The target is a helix-turn-helix transcriptional regulator from Gammaproteobacteria, possibly just one domain of the protein.

Target sequence: EPKESGGSMKEYLLVPELMEMLRCSRATLYREIRAGRIPKPFRLSRGKSAWHKDDVKRIIEQRRVAANAGQ

The site combined a loop and strand (Lys10 to Leu14), a helical stretch carrying Glu17, Glu20 and Met21, and a helical face running from Lys53 to Arg64. The binder was a nanobody, numbered here sequentially along its chain.

Starting binder: DVQLQASGGGSVQAGGSLRLSCVASQNLDSDYLEGWYRQVPGSQRERVALIFGDIDLYAGSVEGRFTISRDNAKNSIYLQMNNLKPEDSAVYYCRAFRDSGYWGQGTQVTVSS

In silico complex, binder last:
């Protein structure tokens, strides 16, 4: 039987991927980081910043909660 | 090189269902960002759904009707489309984003009233 593979070492999003997920501009993304509404990325390599899946989950959940509360 | 093949399109009456499939030529990392987009002639492609691990997002116009999913054993992502409307008619494309950002071949969905 096939086994589910563990991909935890690759569970991160790069800046362009998070921008696509949030539908925001780079300027908006960095404004949100400065305001503390989006956590600071870690440096994956030179010139590449990333967020772990856990940070991404928190960002998405916070947006879902805010959208529901605004009803 | 990862090659993506979308299939499962067709013609259905409004209120019907379709399941789209997108199979990759090589293993897709389940932690990578993948998604479904659609395009009506004369318009830009619009985002329908994204999946990243256990996180999924939907366009507001399809939320509650469409479900994206992934089967790592089959190197595939799916889009289950329920309660289809004529406005859902489009060519549907799948995409994997990591590194080079590949588009799959499109599959036509036509919903008649």
């Amino acid at each position: 039987e096939p086994k589910e593979s563990g991909g935890s070492m690759k569970e991160y999003l790069l800046v362009p991927e998070l921008m696509e997920m949030l539908r925001c501009s780079r300027a908006t993304l960095y404004r949100e980081i400065r305001a503390g509404r989006i956590p600071k990325p870690f440096r994956l390599s030179r010139g590449k910043s990333a967020w772990h899946k856990d940070d991404v989950k928190r960002i998405i959940e916070q947006r879902r909660v805010a959208a529901n509360a605004g009803q | 090189d990862v090659q993506l093949q979308a299939s499962g399109g067709g013609s259905v009456q409004a209120g019907g269902s379709l399941r789209l499939s997108c199979v990759a030529s090589q293993n897709l990392d389940s932690d990578y960002l993948e998604g479904w987009y659609r395009q009506v002639p004369g318009s830009q492609r619009e985002r329908v759904a994204l999946i990243f691990g256990d996180i999924d997002l939907y366009a507001g116009s399809v939320e509650g009707r469409f479900t994206i999913s992934r089967d790592n054993a089959k190197n595939s992502i799916y889009l289950q489309m329920n309660n289809l409307k004529p406005e859902d008619s489009a060519v549907y494309y799948c995409r994997a984003f990591r590194d080079s950002g590949y588009w799959g071949q499109g599959t036509q969905v036509t919903v008649s009233s």

All structures and binding effects described here were computed, not measured. Each design was built from, and compared with, the best one so far, called the parent.

The first design, L50A with I55L, was predicted to bind far more weakly than the parent. In the binder's CDR2, Leu50 had rested against target Glu20 and Met21, and Ile55 against target Val56 and Lys57. The variant could not be placed reliably, perhaps because shortening one side chain and rebranching the other spoiled a close fit.

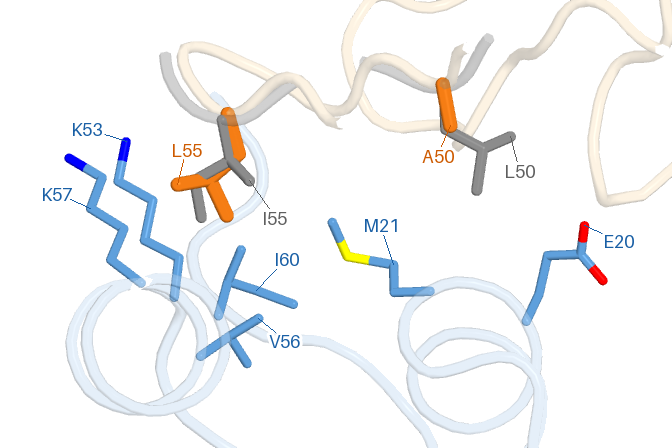
I55L and L50A near target Met21, Val56 and Lys57, with old side chains gray, new ones orange and target residues blue. Dashes in these pictures mark polar contacts in a single prediction; the text follows the consensus of the predictions, so the two can differ.

Against the target, the L50Y and A59I variant performed far worse than the parent in the prediction, with no dependable binding mode. Binder Ala59 had only grazed target Arg23. Both replacements added bulk, and tyrosine may have been too large for the space beside target Met21.

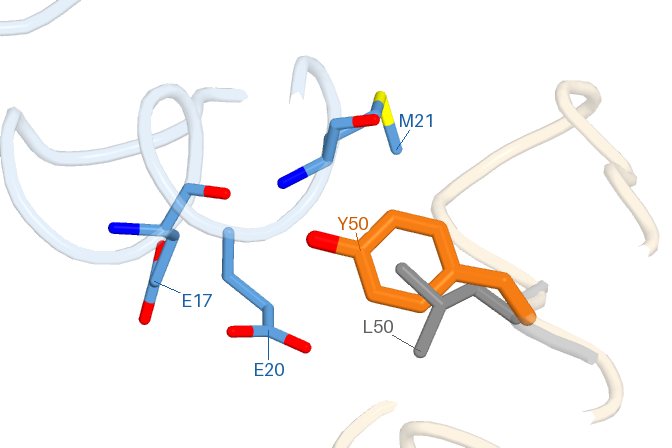
L50Y, overlaid on the parent's pose, near target Glu17, Glu20 and Met21.

Following D31Y, L50F and I55W, the modelled complex was far less stable and its geometry uncertain. Binder Asp31, in CDR1, had sat near the like charge of target Glu11. Any relief from removing that charge may have been outweighed by crowding from the new aromatic rings.

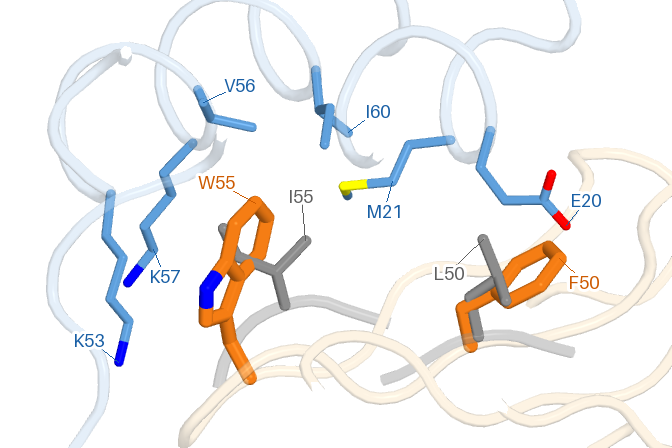
I55W and L50F near target Glu20, Met21, Val56 and Lys57.

The predicted effect of Y32W with F52N was a large reduction in binding, and no reliable pose emerged. Binder Tyr32 had touched target Lys10, while Phe52 lay among target Glu11, Tyr12, Leu13, Met21 and Lys53. A small, polar asparagine would probably fill that partly hydrophobic hollow poorly.

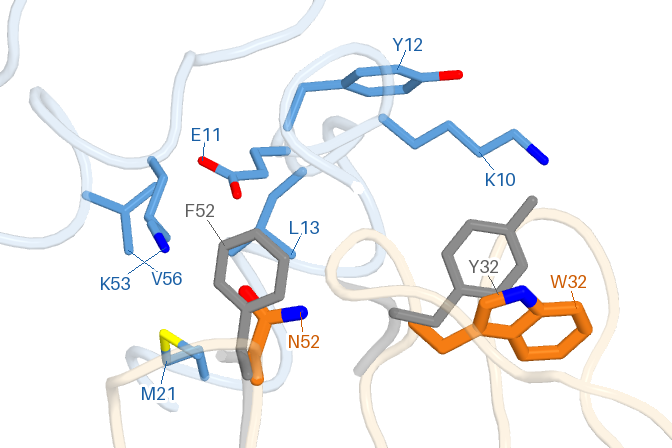
F52N and Y32W, overlaid on the parent's pose, near target Lys10, Tyr12, Leu13 and Met21.

Together, D31N, F52W and F97M favored binding in the model, and this design became the parent. Binder Asn31 shed the charge near target Glu11 and hydrogen-bonded to the target backbone from Lys10 to Tyr12. Trp52 kept the phenylalanine's contacts and also reached target Val56. In CDR3, the flexible Met97 extended from target Glu20 to Pro16 and Glu17, and binder Arg95 gained a salt bridge to Glu20. Each change plausibly helped, but none was tested alone.

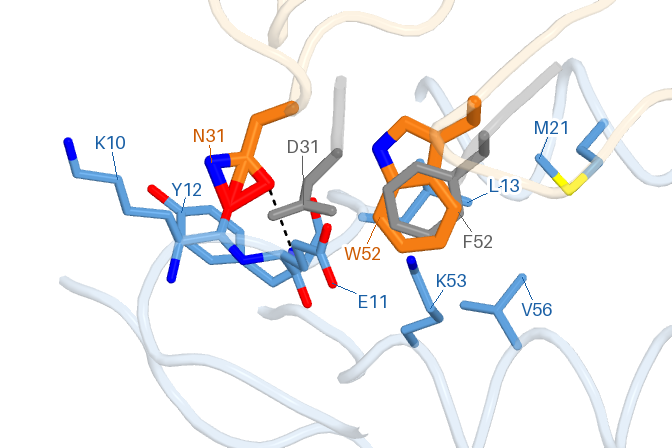
F52W and D31N near target Lys10, Glu11, Tyr12, Leu13 and Val56.

The design carrying D56L and D99G was predicted to bind more strongly and became the new parent. Binder Asp56 had only brushed target Arg64, and Leu56 made no lasting contact. Gly99 kept a backbone hydrogen bond to target Glu17 but gave up the aspartate's contact with target Leu14 and salt bridge to Lys48. The contacts do not explain the gain, though removing an acid near Glu17 may have eased repulsion.

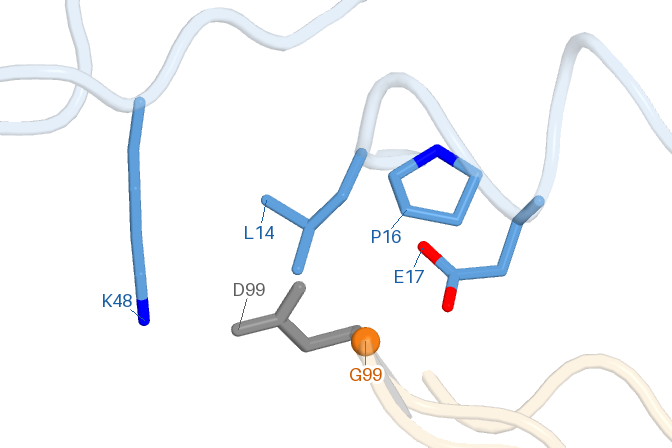
D99G near target Leu14, Pro16, Glu17 and Lys48.

The L33M and L57S variant performed worse than the parent in the prediction. Binder Met33 added target Met21 to the leucine's contacts with Glu17 and Glu20, but Ser57 lost its hold on Met21, and binder Ile55 left target Ile60. Lost nonpolar coverage may have outweighed the new contacts.

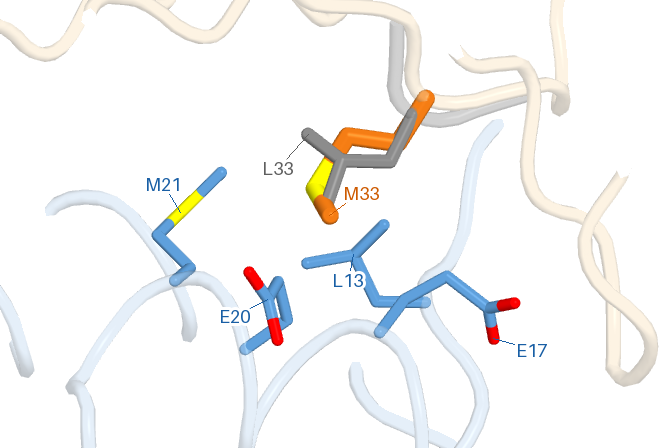
L33M near target Leu13, Glu17, Glu20 and Met21.

Following L33F and I55L, the modelled complex was far less stable. Binder Phe33 reached further, to target Leu13 and Met21, while Leu55 kept target Ile60 but exchanged Val56 and Lys57 for Met21. This suggests that touching more residues need not mean fitting better.

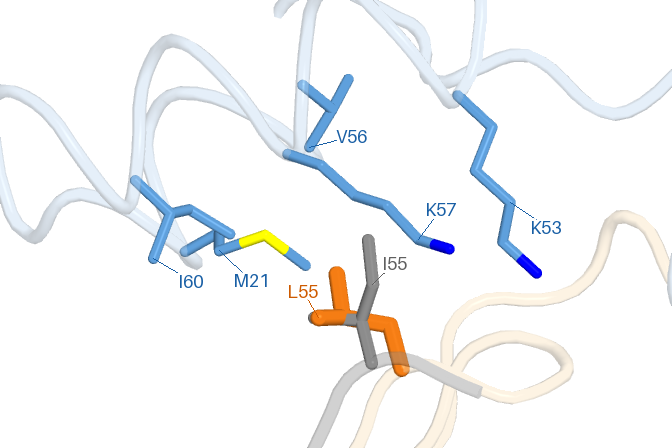
I55L near target Met21, Val56, Lys57 and Ile60.

The computed effect of R95Y with R98N was a reduction in binding. Binder Tyr95 lost the salt bridge to target Glu20. Asn98 lost the one to target Glu17, along with the arginine's hydrogen bonds to Tyr12 and contact with Leu14. New hydrogen bonds from CDR1 apparently could not replace positive charge facing this acidic helix.

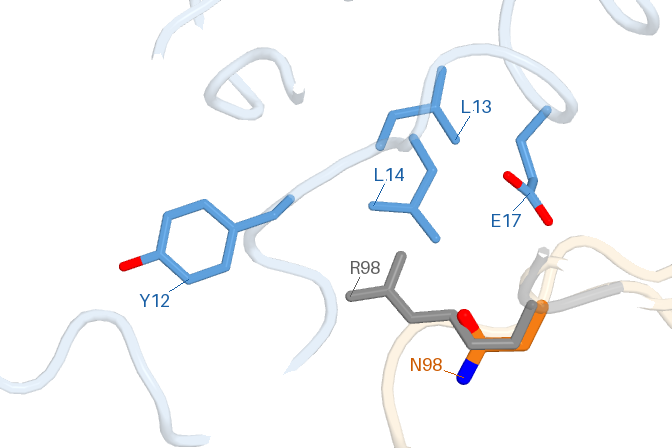
R98N near target Tyr12, Leu13, Leu14 and Glu17.

In combination, D54E, I55T and G99N strongly disfavored binding in the model, leaving the pose unresolved. Binder Asp54 had formed salt bridges with target Lys53 and Lys57. Glutamate kept the charge but lengthened its reach, threonine put a hydroxyl into a nonpolar contact, and asparagine added bulk near target Glu17. Any of these could have been costly.

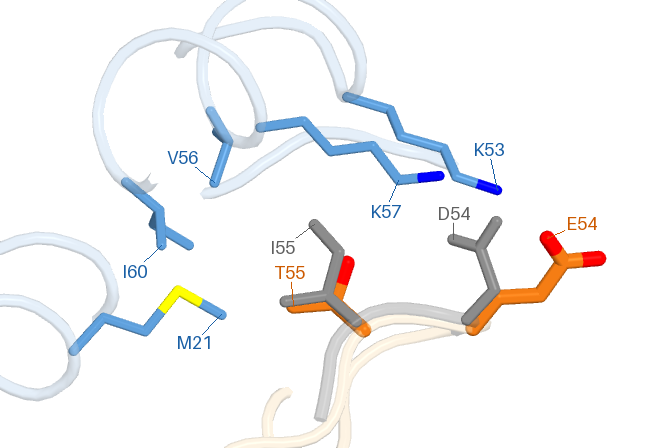
I55T and D54E near target Lys53, Val56, Lys57 and Ile60.

The design with N31R and L57V was predicted to bind far more weakly and could not be positioned with confidence. Binder Asn31 had hydrogen-bonded to the backbone of target Tyr12, a job for which arginine may be too long. Valine may also have fallen short of target Met21, which Leu57 had touched.

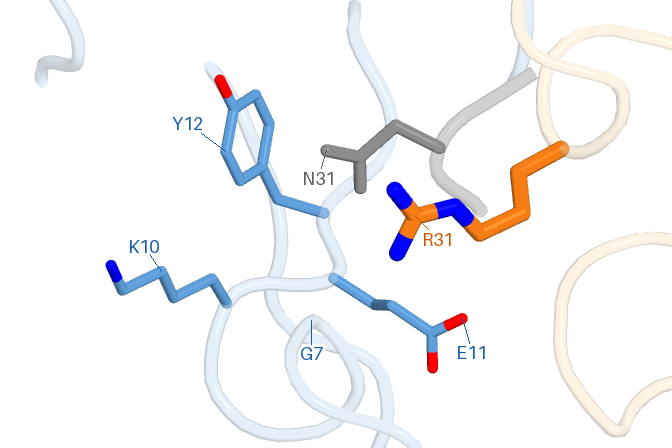
N31R, overlaid on the parent's pose, near target Lys10, Glu11 and Tyr12.

The D54F and R98A variant performed far worse in the prediction, with no trustworthy pose. Neither replacement could form the parent's salt bridges, from binder Asp54 to target Lys53 and Lys57 and from binder Arg98 to target Glu17. Losing charge pairing on both sides of the site was a likely cause.

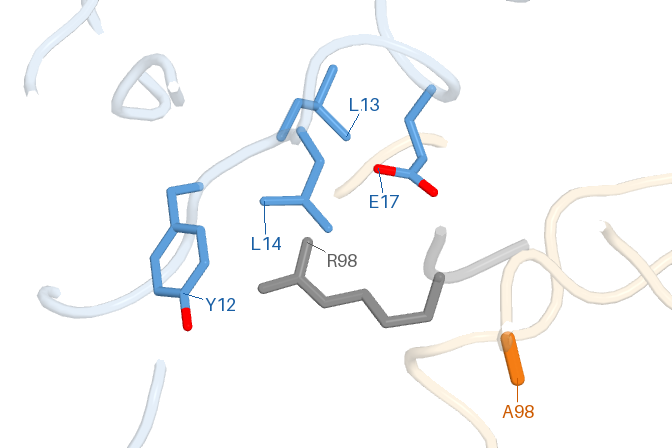
R98A, overlaid on the parent's pose, near target Tyr12, Leu14 and Glu17.

Following S30W, W52K and I55V, the modelled complex was far less stable and poorly defined. Binder Ser30 had hydrogen-bonded to target Glu11, and Ile55 had covered target Val56, Lys57 and Ile60. Besides altering those contacts, the design replaced the Trp52 ring with a positive charge beside target Leu13 and Lys53, probably a poor match.

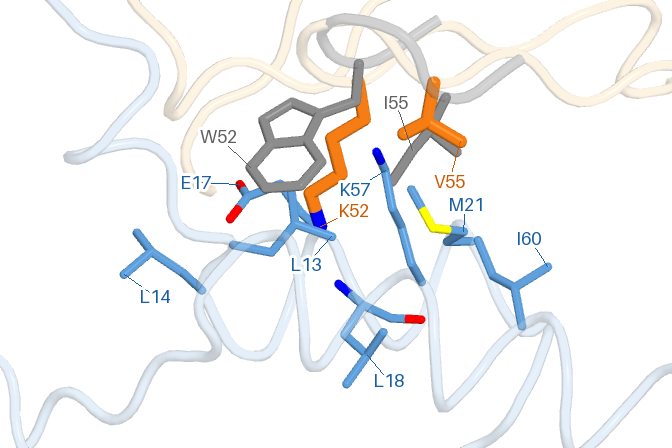
W52K and I55V, overlaid on the parent's pose, near target Leu13, Met21, Lys57 and Ile60.

The predicted effect of E34L with G53A was an improvement, making this design the parent. Binder position 34 had no persistent target contact before or after. Gly53 had skimmed target Lys53, whereas the Ala53 methyl met target Glu11. Binder Leu33 and Leu50 also gained contact with target Met21, although Ile55 lost Ile60. Subtle repacking or the loss of an acid may have helped.

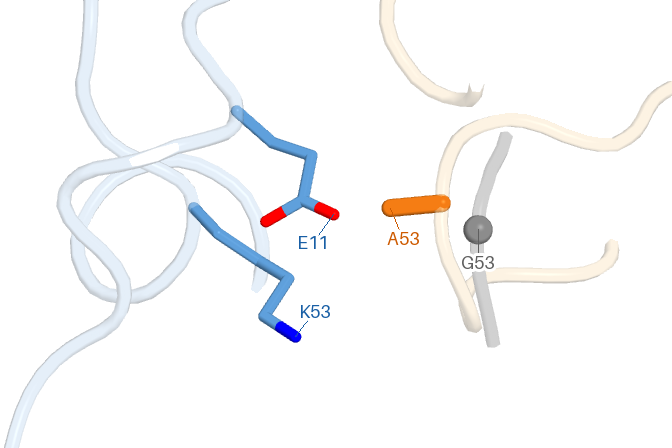
G53A near target Glu11 and Lys53.

Together, W52Y and R95V disfavored binding in the model. Binder Tyr52 retained most of the tryptophan's contacts and added hydrogen bonds to the backbone of target Tyr12 and Leu13. Val95 could not keep the salt bridge to target Glu20, so the decline cannot be assigned to the smaller ring alone.

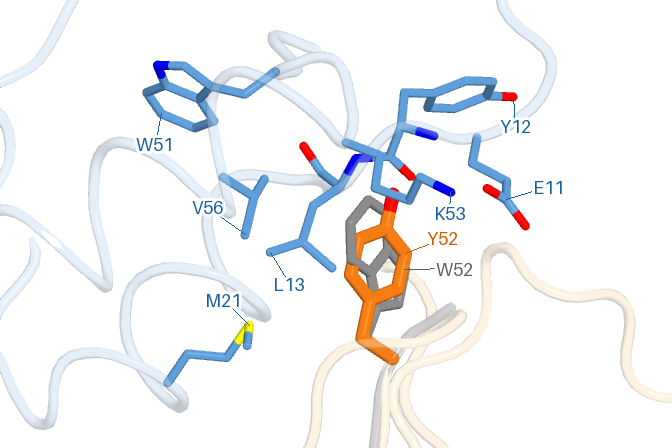
W52Y near target Tyr12, Leu13, Met21, Lys53 and Val56.

The design with L33G and G99P was predicted to bind far more weakly. Binder Gly33 abandoned target Glu17, Glu20 and Met21. Pro99 touched target Pro16 but lost the backbone hydrogen bond to Glu17, consistent with proline lacking an amide hydrogen. Neighboring contacts from binder Tyr37, Met97 and Arg98 also fell away.

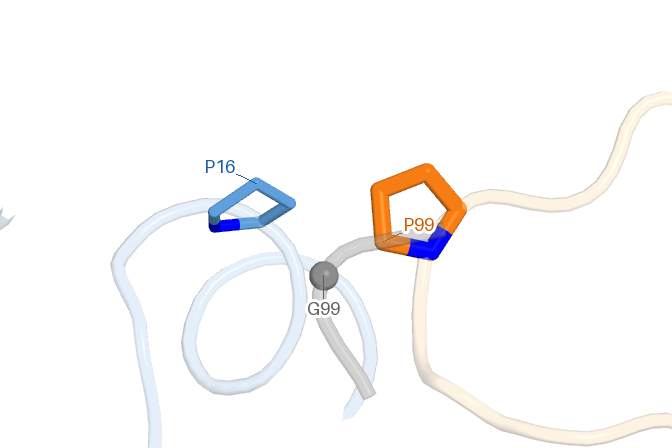
G99P near target Pro16, with the parent overlaid on the new pose.

The D54A, I55E and R95N variant performed far worse in the prediction and had no convincing pose. It removed the side chains that formed salt bridges with target Lys53, Lys57 and Glu20. It also placed a carboxylate where binder Ile55 had met target Val56, probably an unfavorable setting despite the nearby lysines.

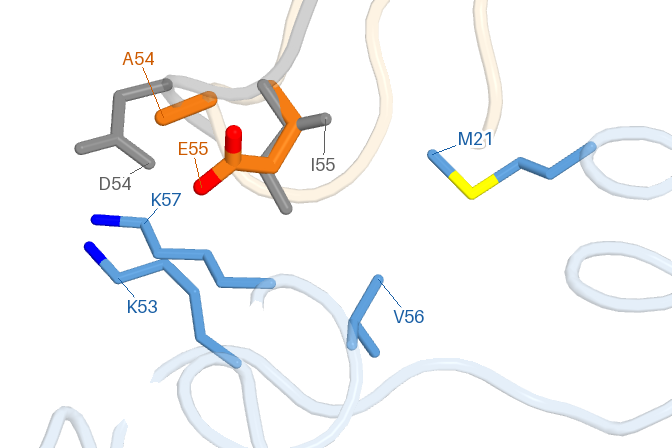
I55E and D54A, overlaid on the parent's pose, near target Lys53, Val56 and Lys57.

Following S30P, L33M and L50F, the modelled complex was far less stable. Binder Pro30 lost the serine's hydrogen bond to target Glu11, and binder Tyr37 no longer nestled against target Glu20. Met33 and Phe50 kept their predecessors' partners, so the contacts only partly explain so large a drop.

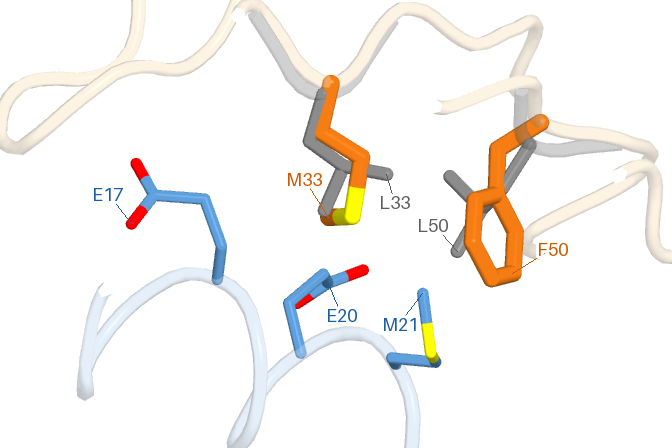
L33M and L50F near target Glu17, Glu20 and Met21.

The best design overall carried D31N, E34L, F52W, G53A, D56L, F97M and D99G. It had a confidently modelled interface and was predicted to bind far better than the starting nanobody.

Final binder: DVQLQASGGGSVQAGGSLRLSCVASQNLDSNYLLGWYRQVPGSQRERVALIWADILLYAGSVEGRFTISRDNAKNSIYLQMNNLKPEDSAVYYCRAMRGSGYWGQGTQVTVSS

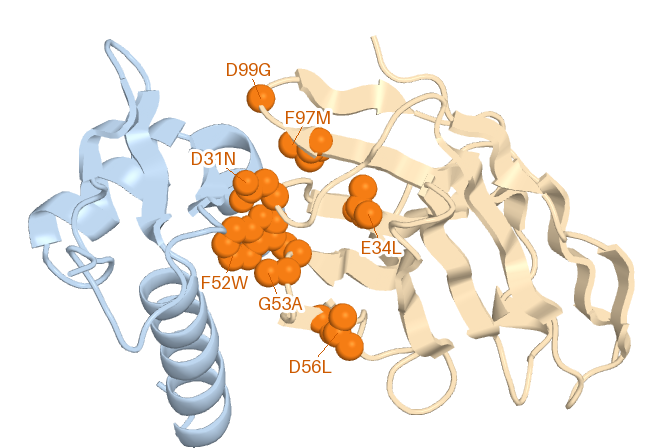
The whole final complex, with the target pale blue, the binder pale orange and side chains that differ from the start as orange spheres.

For this target, the predictions favor a nonpolar center with matched polar edges, although mutations always came in groups and individual roles remain inferences. The center called for a large aromatic at binder position 52, with tryptophan in the best design, against target Tyr12, Leu13 and Val56. Around it, leucines at 33, 50 and 57 covered target Met21, and Ile55 met target Val56 and Lys57. Every design that altered one of these aliphatic residues fared worse, even with similar side chains.

At the edges, the predictions favor binder Asp54 facing target Lys53 and Lys57, and Arg95, Met97 and Arg98 along the target's acidic helix and neighboring strand. They also favor small polar residues at binder positions 30 and 31 beside the target's Lys10 to Tyr12 stretch, alanine at 53 and glycine at 99. Framework Tyr37 and Arg47 hydrogen-bonded to target Glu20 but were never varied. The models argue against surplus acid near the target's glutamates, charged or small polar groups in the center, resizing the aliphatic residues, and prolines that remove hydrogen bonds.